Design review of a nanobody against a Rieske 2Fe-2S protein

The surface this binder covers on its target, a Rieske 2Fe-2S domain-containing protein from Oceanospirillales, is made mostly of loops, with acidic side chains set among hydrophobic ones. The binder is a 120-residue nanobody, and residues are numbered sequentially along each chain, with no antibody scheme. All structures and binding outcomes here are computed predictions, not measurements.

Target sequence: MAHWHDVNVNLAPGEHTVLTLGDFSILLVNADGHVYAVENICPHDGGELDGGAIEDTTVTCPRHGACFSLKNGAVLKPPAFEDIGSFAVRSHDGRLQVYDEPKKP

Starting nanobody: QVQLVESGGGLVQAGGSLRLSCAASGSISGINNMGWYRQAPGKQRELVAAIRSSGGTAYGDFVKGRFTISRGNAKNTVYLQMNSLSVEDTAVYYCAALFRYRRRPLNFYWGQGTQVTVSS

In silico complex, binder last:
Amino acid sequence: MAHWHDVNVNLAPGEHTVLTLGDFSILLVNADGHVYAVENICPHDGGELDGGAIEDTTVTCPRHGACFSLKNGAVLKPPAFEDIGSFAVRSHDGRLQVYDEPKKP
Amino acid sequence: QVQLVESGGGLVQAGGSLRLSCAASGSISGINNMGWYRQAPGKQRELVAAIRSSGGTAYGDFVKGRFTISRGNAKNTVYLQMNSLSVEDTAVYYCAALFRYRRRPLNFYWGQGTQVTVSS
């Protein structure tokens, strides 16, 4: 069953990190004080999204420039043409938590 | 696990045609997108053509209408019809599948590759 997981990191605005929840690799980003979580995979080539540029609420794959929304995982720019998963994030009892099941599209 | 097996590569003269085939096997429930990539020596792997389960297609800019991707009747097989081949099309061609199950990670699978060699 899906659960909320504590994330024991402090992310200042503009910072990011990668975490593993079950079989997922997740890119966690603080964009302007809002924390977002998306799958750490570029569907164009199967490589990691980590290391890509983060601007506003978008991440750009570092290898070929595919671009995705941090809010919902939607593909925004080629060469990828498939959305990535996004994950709910909340603050609960002063702790950052990520839901271990992707949001519905 | 998904296994992808390519066939149909080989040697062809410039201006000629080839048809590549890729069959997916194994745990194939949930395959969404399949496609073809290519890699020439010393170059990066690049998209040739992709086809979604819905039938939508995408092509690399270099294709210029010369290649056509299609799915077989069982939707576990994709074909690449390559026409008007030039020496610049010489590469190893890889079948790829982007696989999505509910509640599971997005997975990207590659075939072993098939050589296409275009002689002048």

In the starting model, binder N33, A50, R52 and A58 surround target F81. CDR3 reaches across target P43 to D23, F24 and E101. From the binder's framework, Y37 hydrogen bonds to the backbone of target H44, and Q44 to target H64. Each variant mutates the best binder so far, called the incumbent, and is compared with it.

The first variant combines L98I, R100K, R103D and L106F in CDR3. L98 rests on target P43 and E82, R100 grazes target E39, D83 and I84, and R103 forms a salt bridge with target E101. L106 lies against target I41 and P43, its backbone bonded to target E39. When these mutations are modeled, the complex is destabilized. No reliable pose emerges, so repulsion between the new aspartate and target E101 is only one possible cause.

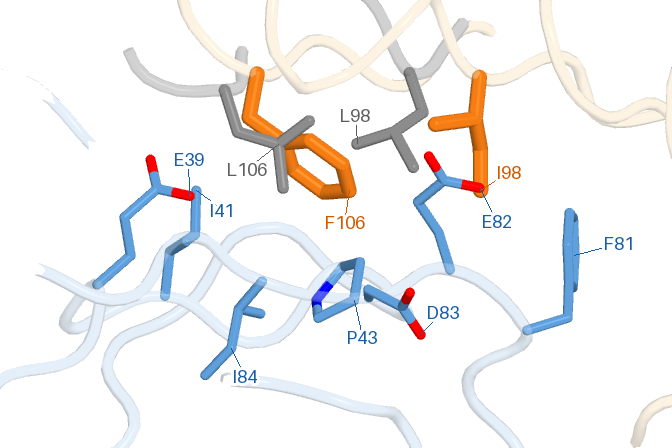
L106F and L98I are shown near target I41, P43 and E82, with old side chains gray, new ones orange and target residues blue. The close-ups each come from a single predicted structure, whose polar contacts are dashed; the discussion ignores those that don't recur across predictions.

L98I is next joined by R100H, R103K and R104N, changing three of the same residues along with R104, which only brushes target F24. This variant is predicted to show weaker binding than the incumbent. Its placement is uncertain. The loss of positive charge may lessen attraction to the acidic surface, but the shared L98I is also a suspect.

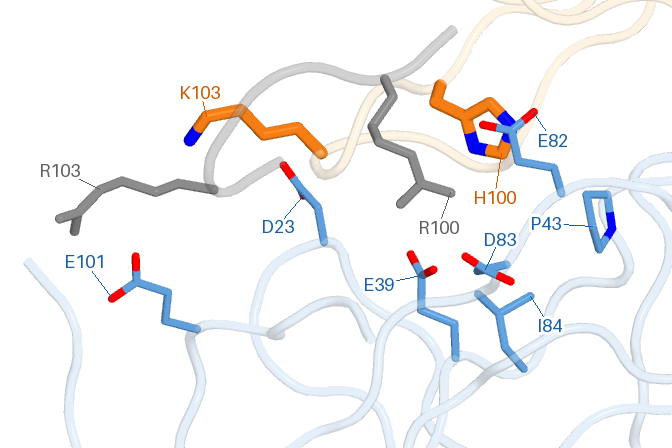
R100H and R103K are shown with target E39, D83, I84 and E101.

N33I alone replaces the CDR1 asparagine that touches target F81 and hydrogen bonds to target E82. Relative to the incumbent, it is predicted to bind worse. The model settles on no clear pose. Isoleucine cannot make that side-chain bond, and its branched shape may offer too little packing in return.

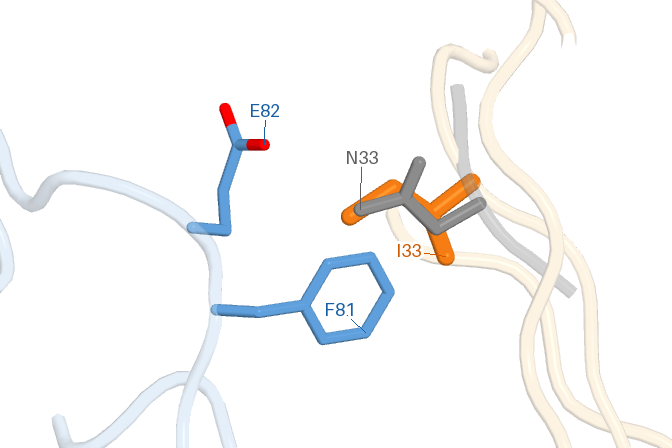
N33I is shown beside target F81 and E82.

R52D, R100S and F108V come together. R52 in CDR2 leans on target F81 and bonds to its backbone, R100 skims target E39, and F108 covers the target loop from P43 to G46. Edited this way, the binder is expected to bind less strongly. No new contacts can be trusted. A more negative binder facing an acidic target, or thinner coverage of the loop, could be responsible.

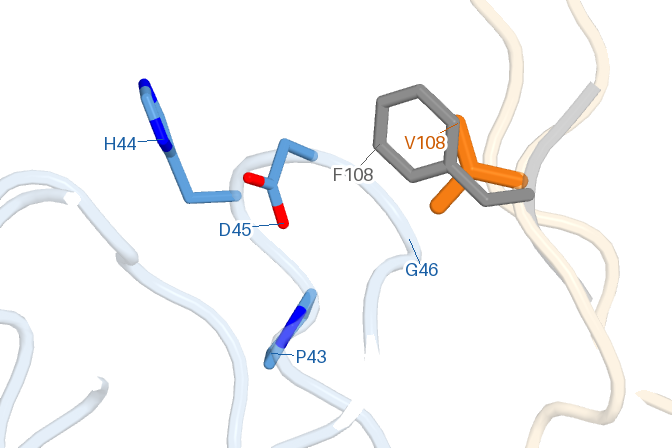
F108V is shown by target P43, H44, D45 and G46, with the variant laid onto the incumbent's pose.

P105M changes the CDR3 proline lying against target D23 and F24. Once it is made, the binder is predicted to grip the target more loosely than the incumbent does. The pose is unresolved, but a long, flexible methionine may fit poorly where a compact residue sat.

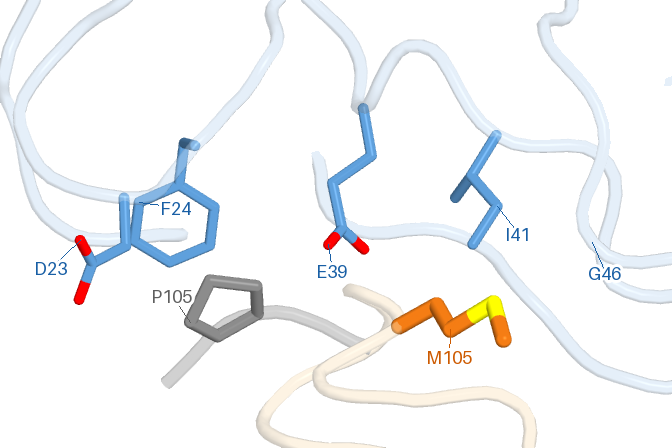
P105M is shown near target D23, F24 and E39, superposed on the incumbent's pose.

R52K keeps the positive charge of the arginine that contacts target F81 and its backbone. When it is modeled alone, the complex is destabilized. There is no dependable structure to inspect. With these neighbors, arginine's flat guanidinium group may supply packing or bonding geometry that lysine lacks. The starting design remains the incumbent.

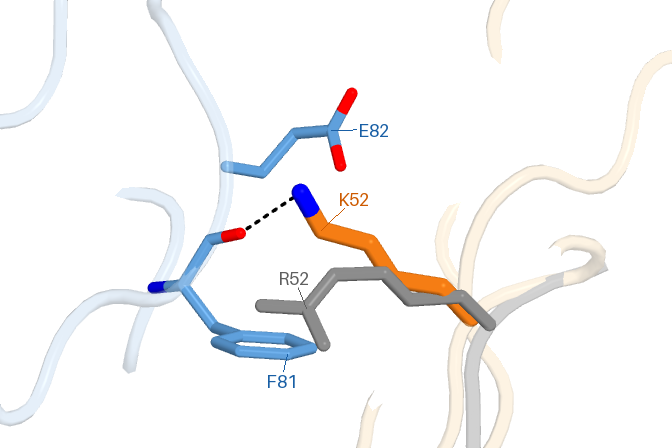
R52K is shown with target F81 and E82.

Another variant combines R52K with A58H, R104G and F108L. Binder R52 and A58 both contact target F81, R104 brushes target F24, and F108 spans target P43 to G46. This variant is predicted to show stronger binding than the incumbent, and all four mutations carry forward. K52 and H58 both lie against target F81, while G104 stays marginal. L108 keeps only target D45 and G46, and binder W110 now reaches D45 too. Since R52K alone is unfavorable, the other mutations apparently offset it or change its setting, though none can be singled out.

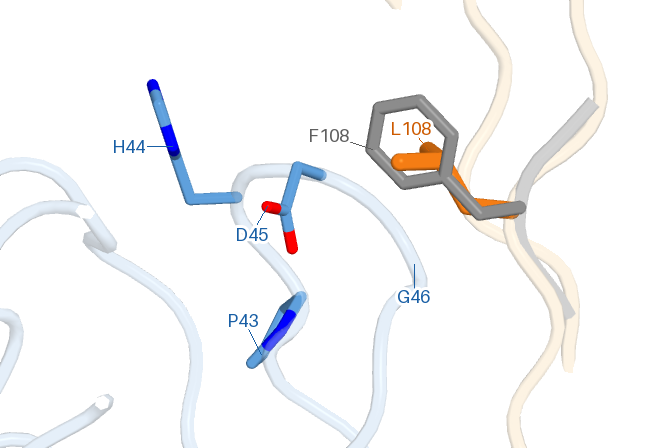
F108L is shown against target P43, H44, D45 and G46.

N33F puts an aromatic ring in place of the asparagine that touches target F81 and bonds to target E82. Relative to the incumbent, it is predicted to bind better, and it is kept. F33 gives up the hydrogen bond but packs against both residues. Binder K52 gains a salt bridge to target E82 and a bond to the F81 backbone, and binder L106 trades packing on target P43 for E39. Given the earlier N33I result, the benefit likely comes from the ring's size and shape more than from hydrophobicity alone, although the two were tried on different backgrounds.

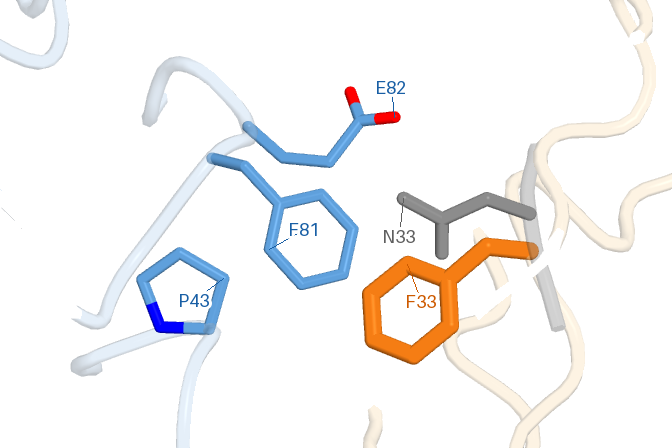
N33F is shown with target P43, F81 and E82.

N32G, A50Y and L98I alter one residue in each CDR. N32 is just within reach of target E82, A50 sits against target F81, and L98 rests on target P43 and E82. With these mutations, the binder is expected to bind far less strongly. It finds no convincing pose. Tyrosine may overfill the space beside target F81, but a more flexible CDR1 or the recurring L98I could also contribute.

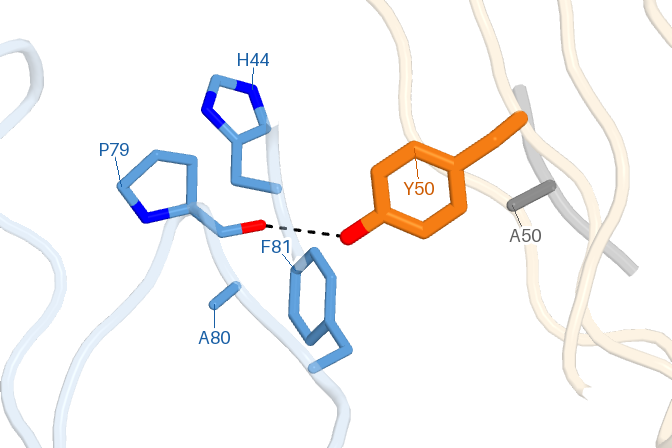
A50Y is shown near target H44, P79, A80 and F81.

G56E, F99Q, R103T and P105L follow. Binder G56 and F99 make no lasting contact, and P105 touches target D23 and F24. R103 pairs with target E101, bonds to the backbone of target P102 and lies near the like-charged target K104. Once these mutations are made, the predicted grip is far looser than the incumbent's. The new interface cannot be read with confidence. Leucine at 105 may be too bulky, as methionine seems to be.

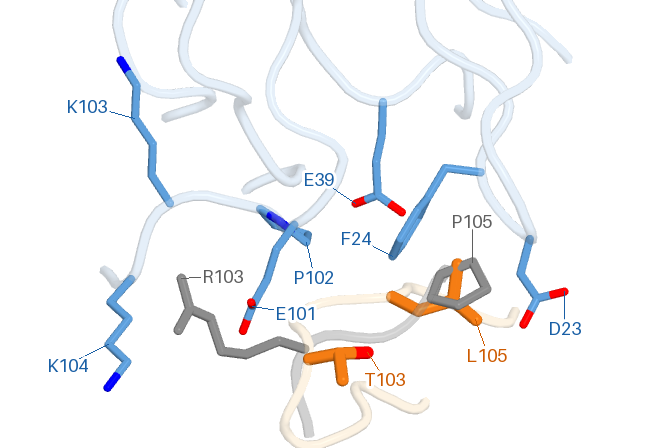
R103T and P105L are shown with target D23, F24, E101, P102 and K104.

F33Y, L98W and R100L are tried together. F33 contacts target F81 and E82, L98 contacts target P43 and E82, and R100 now forms a salt bridge with target E39. When this set is modeled, the complex is greatly destabilized. No pose is credible. Leucine cannot keep the salt bridge, and either the large tryptophan or the added tyrosine hydroxyl might crowd target E82.

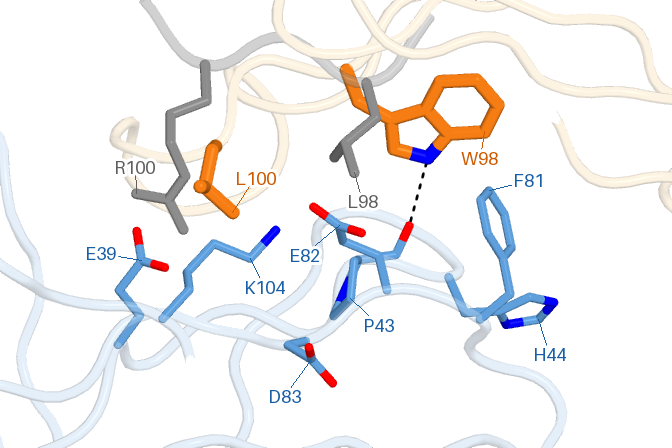
L98W and R100L are shown near target E39, P43, E82 and D83.

N32R replaces the CDR1 asparagine that only grazes target E82. This variant is expected to show stronger binding than the incumbent, and it takes over that role. R32 forms a salt bridge with target E82, probably because its long, positive side chain spans a gap that asparagine hardly crosses.

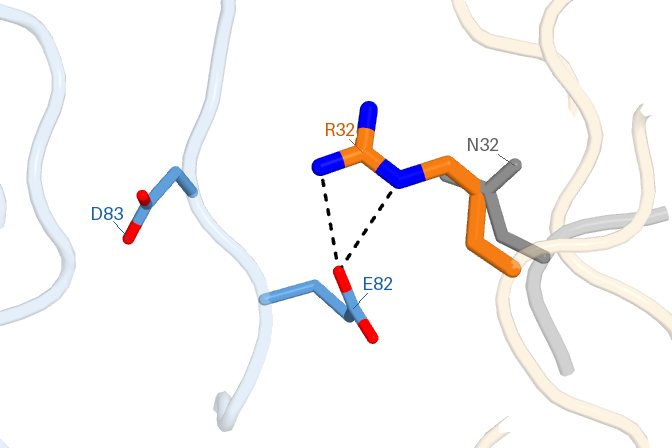
N32R is shown beside target E82 and D83.

K52R, H58I, R103G and P105A make up the next variant. K52 and H58 flank target F81, with K52 also paired to target E82. R103 contacts target E101, P102 and K104, and P105 contacts target D23 and F24. Relative to the incumbent, this set is predicted to bind worse. R52 keeps the salt bridge and bonds to the target F81 backbone, I58 and A105 retain their partners, and binder L47 joins in at F81. G103, however, loses target E101 and only skims target F24 and P102. That loss, perhaps with a floppier CDR3, is a plausible cause.

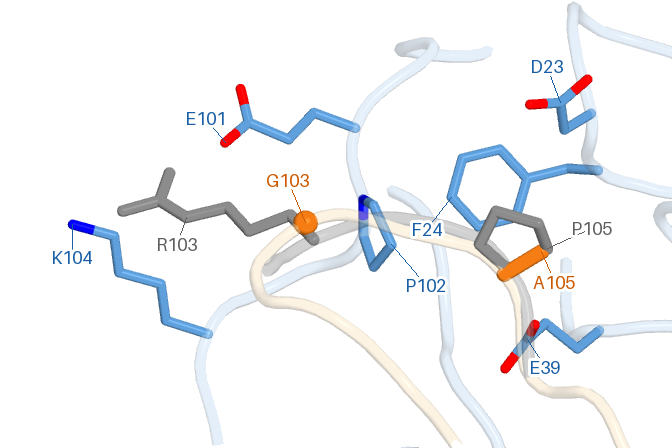
R103G and P105A are shown with target D23, F24, E101, P102 and K104.

R103T alone removes both the salt bridge to target E101 and the positive charge near target K104. So edited, the binder is expected to bind about as strongly, and the incumbent stays. T103 packs against target E101 and hydrogen bonds to it. A neutral polar contact seems sufficient, possibly because relief of repulsion balances the lost attraction.

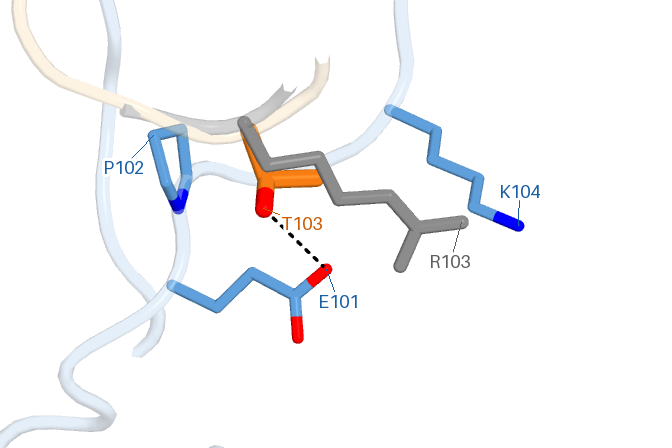
R103T is shown by target E101, P102 and K104.

F33N, H58A and L108V shorten three side chains. F33 touches target F81 and E82, H58 touches target F81, and L108 touches target D45 and G46. Once they are made, the binder is predicted to grip much more loosely than the incumbent does. A58 and V108 keep the same partners, but N33 scarcely reaches its two, and binder K52 loses its salt bridge to target E82. This mirrors the N33F result and points to position 33, though the other mutations may add to the loss.

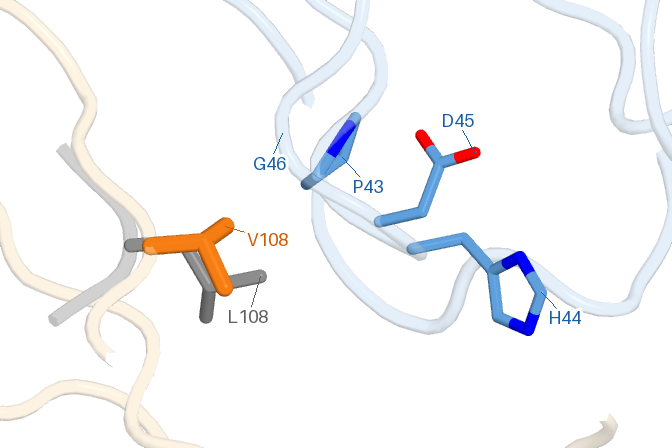
L108V is shown with target P43, H44, D45 and G46.

G56E and F99Q return, now with P105A. Of the old residues, only P105 holds steady contacts, with target D23 and F24. When these mutations are modeled, the complex is stabilized, and all three are kept. A105 touches the same pair, while E56 and Q99 make no persistent contact, so the contacts do not explain the gain. Together with the neutral R103T, this result does cast further suspicion on P105L in the earlier combination.

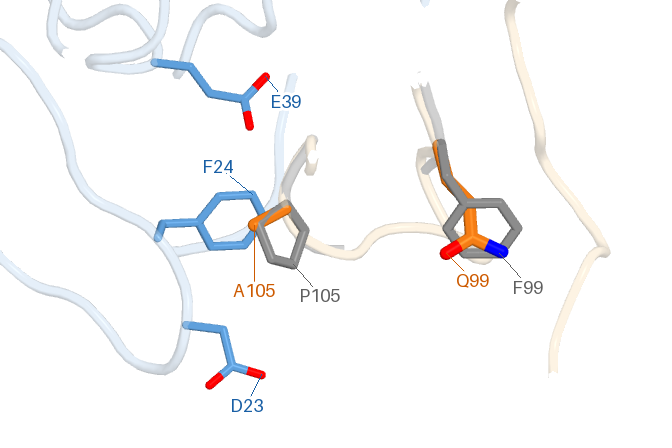
P105A and F99Q are shown with target D23, F24 and E39.

This variant is the best overall. It carries N32R, N33F, R52K, G56E, A58H, F99Q, R104G, P105A and F108L, has a confidently modeled interface, and is predicted to bind far better than the starting design.

Final nanobody: QVQLVESGGGLVQAGGSLRLSCAASGSISGIRFMGWYRQAPGKQRELVAAIKSSGETHYGDFVKGRFTISRGNAKNTVYLQMNSLSVEDTAVYYCAALQRYRRGALNLYWGQGTQVTVSS

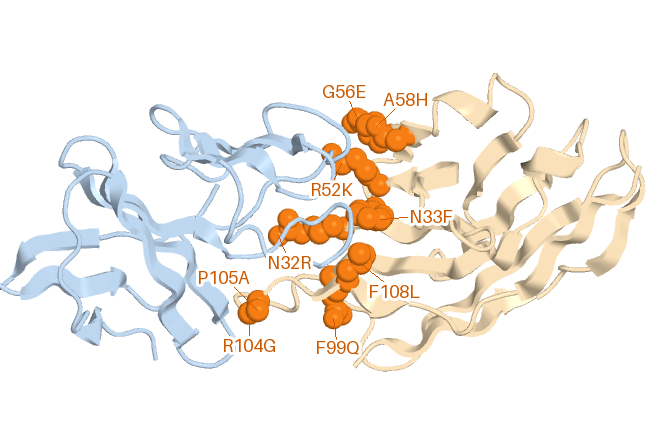
The whole final complex is shown with the target pale blue, the binder pale orange and the side chains that differ from the start as orange spheres.

The predictions favor a binder that encloses target F81 and offers positive charge to target E82. Single mutations support phenylalanine at binder position 33 and arginine at 32. Binder K52, H58 and a small A50 complete that site, although K52 succeeds only in combination. In CDR3, the favored design has leucines at 98, 106 and 108 along the target stretch from E39 to G46, and R100 paired with target E39, none of them tested alone. Binder position 103 accepts arginine or threonine to hold target E101, and 105 appears to need a compact residue such as alanine or proline. Framework Y37 and Q44 retain their hydrogen bonds to the target.

The predictions disfavor isoleucine at binder position 33 and long side chains at 105. On the weaker evidence of combined mutations, they also discourage bulk at 50, replacing L98 or R100, an acid at 52, and aspartate or glycine at 103.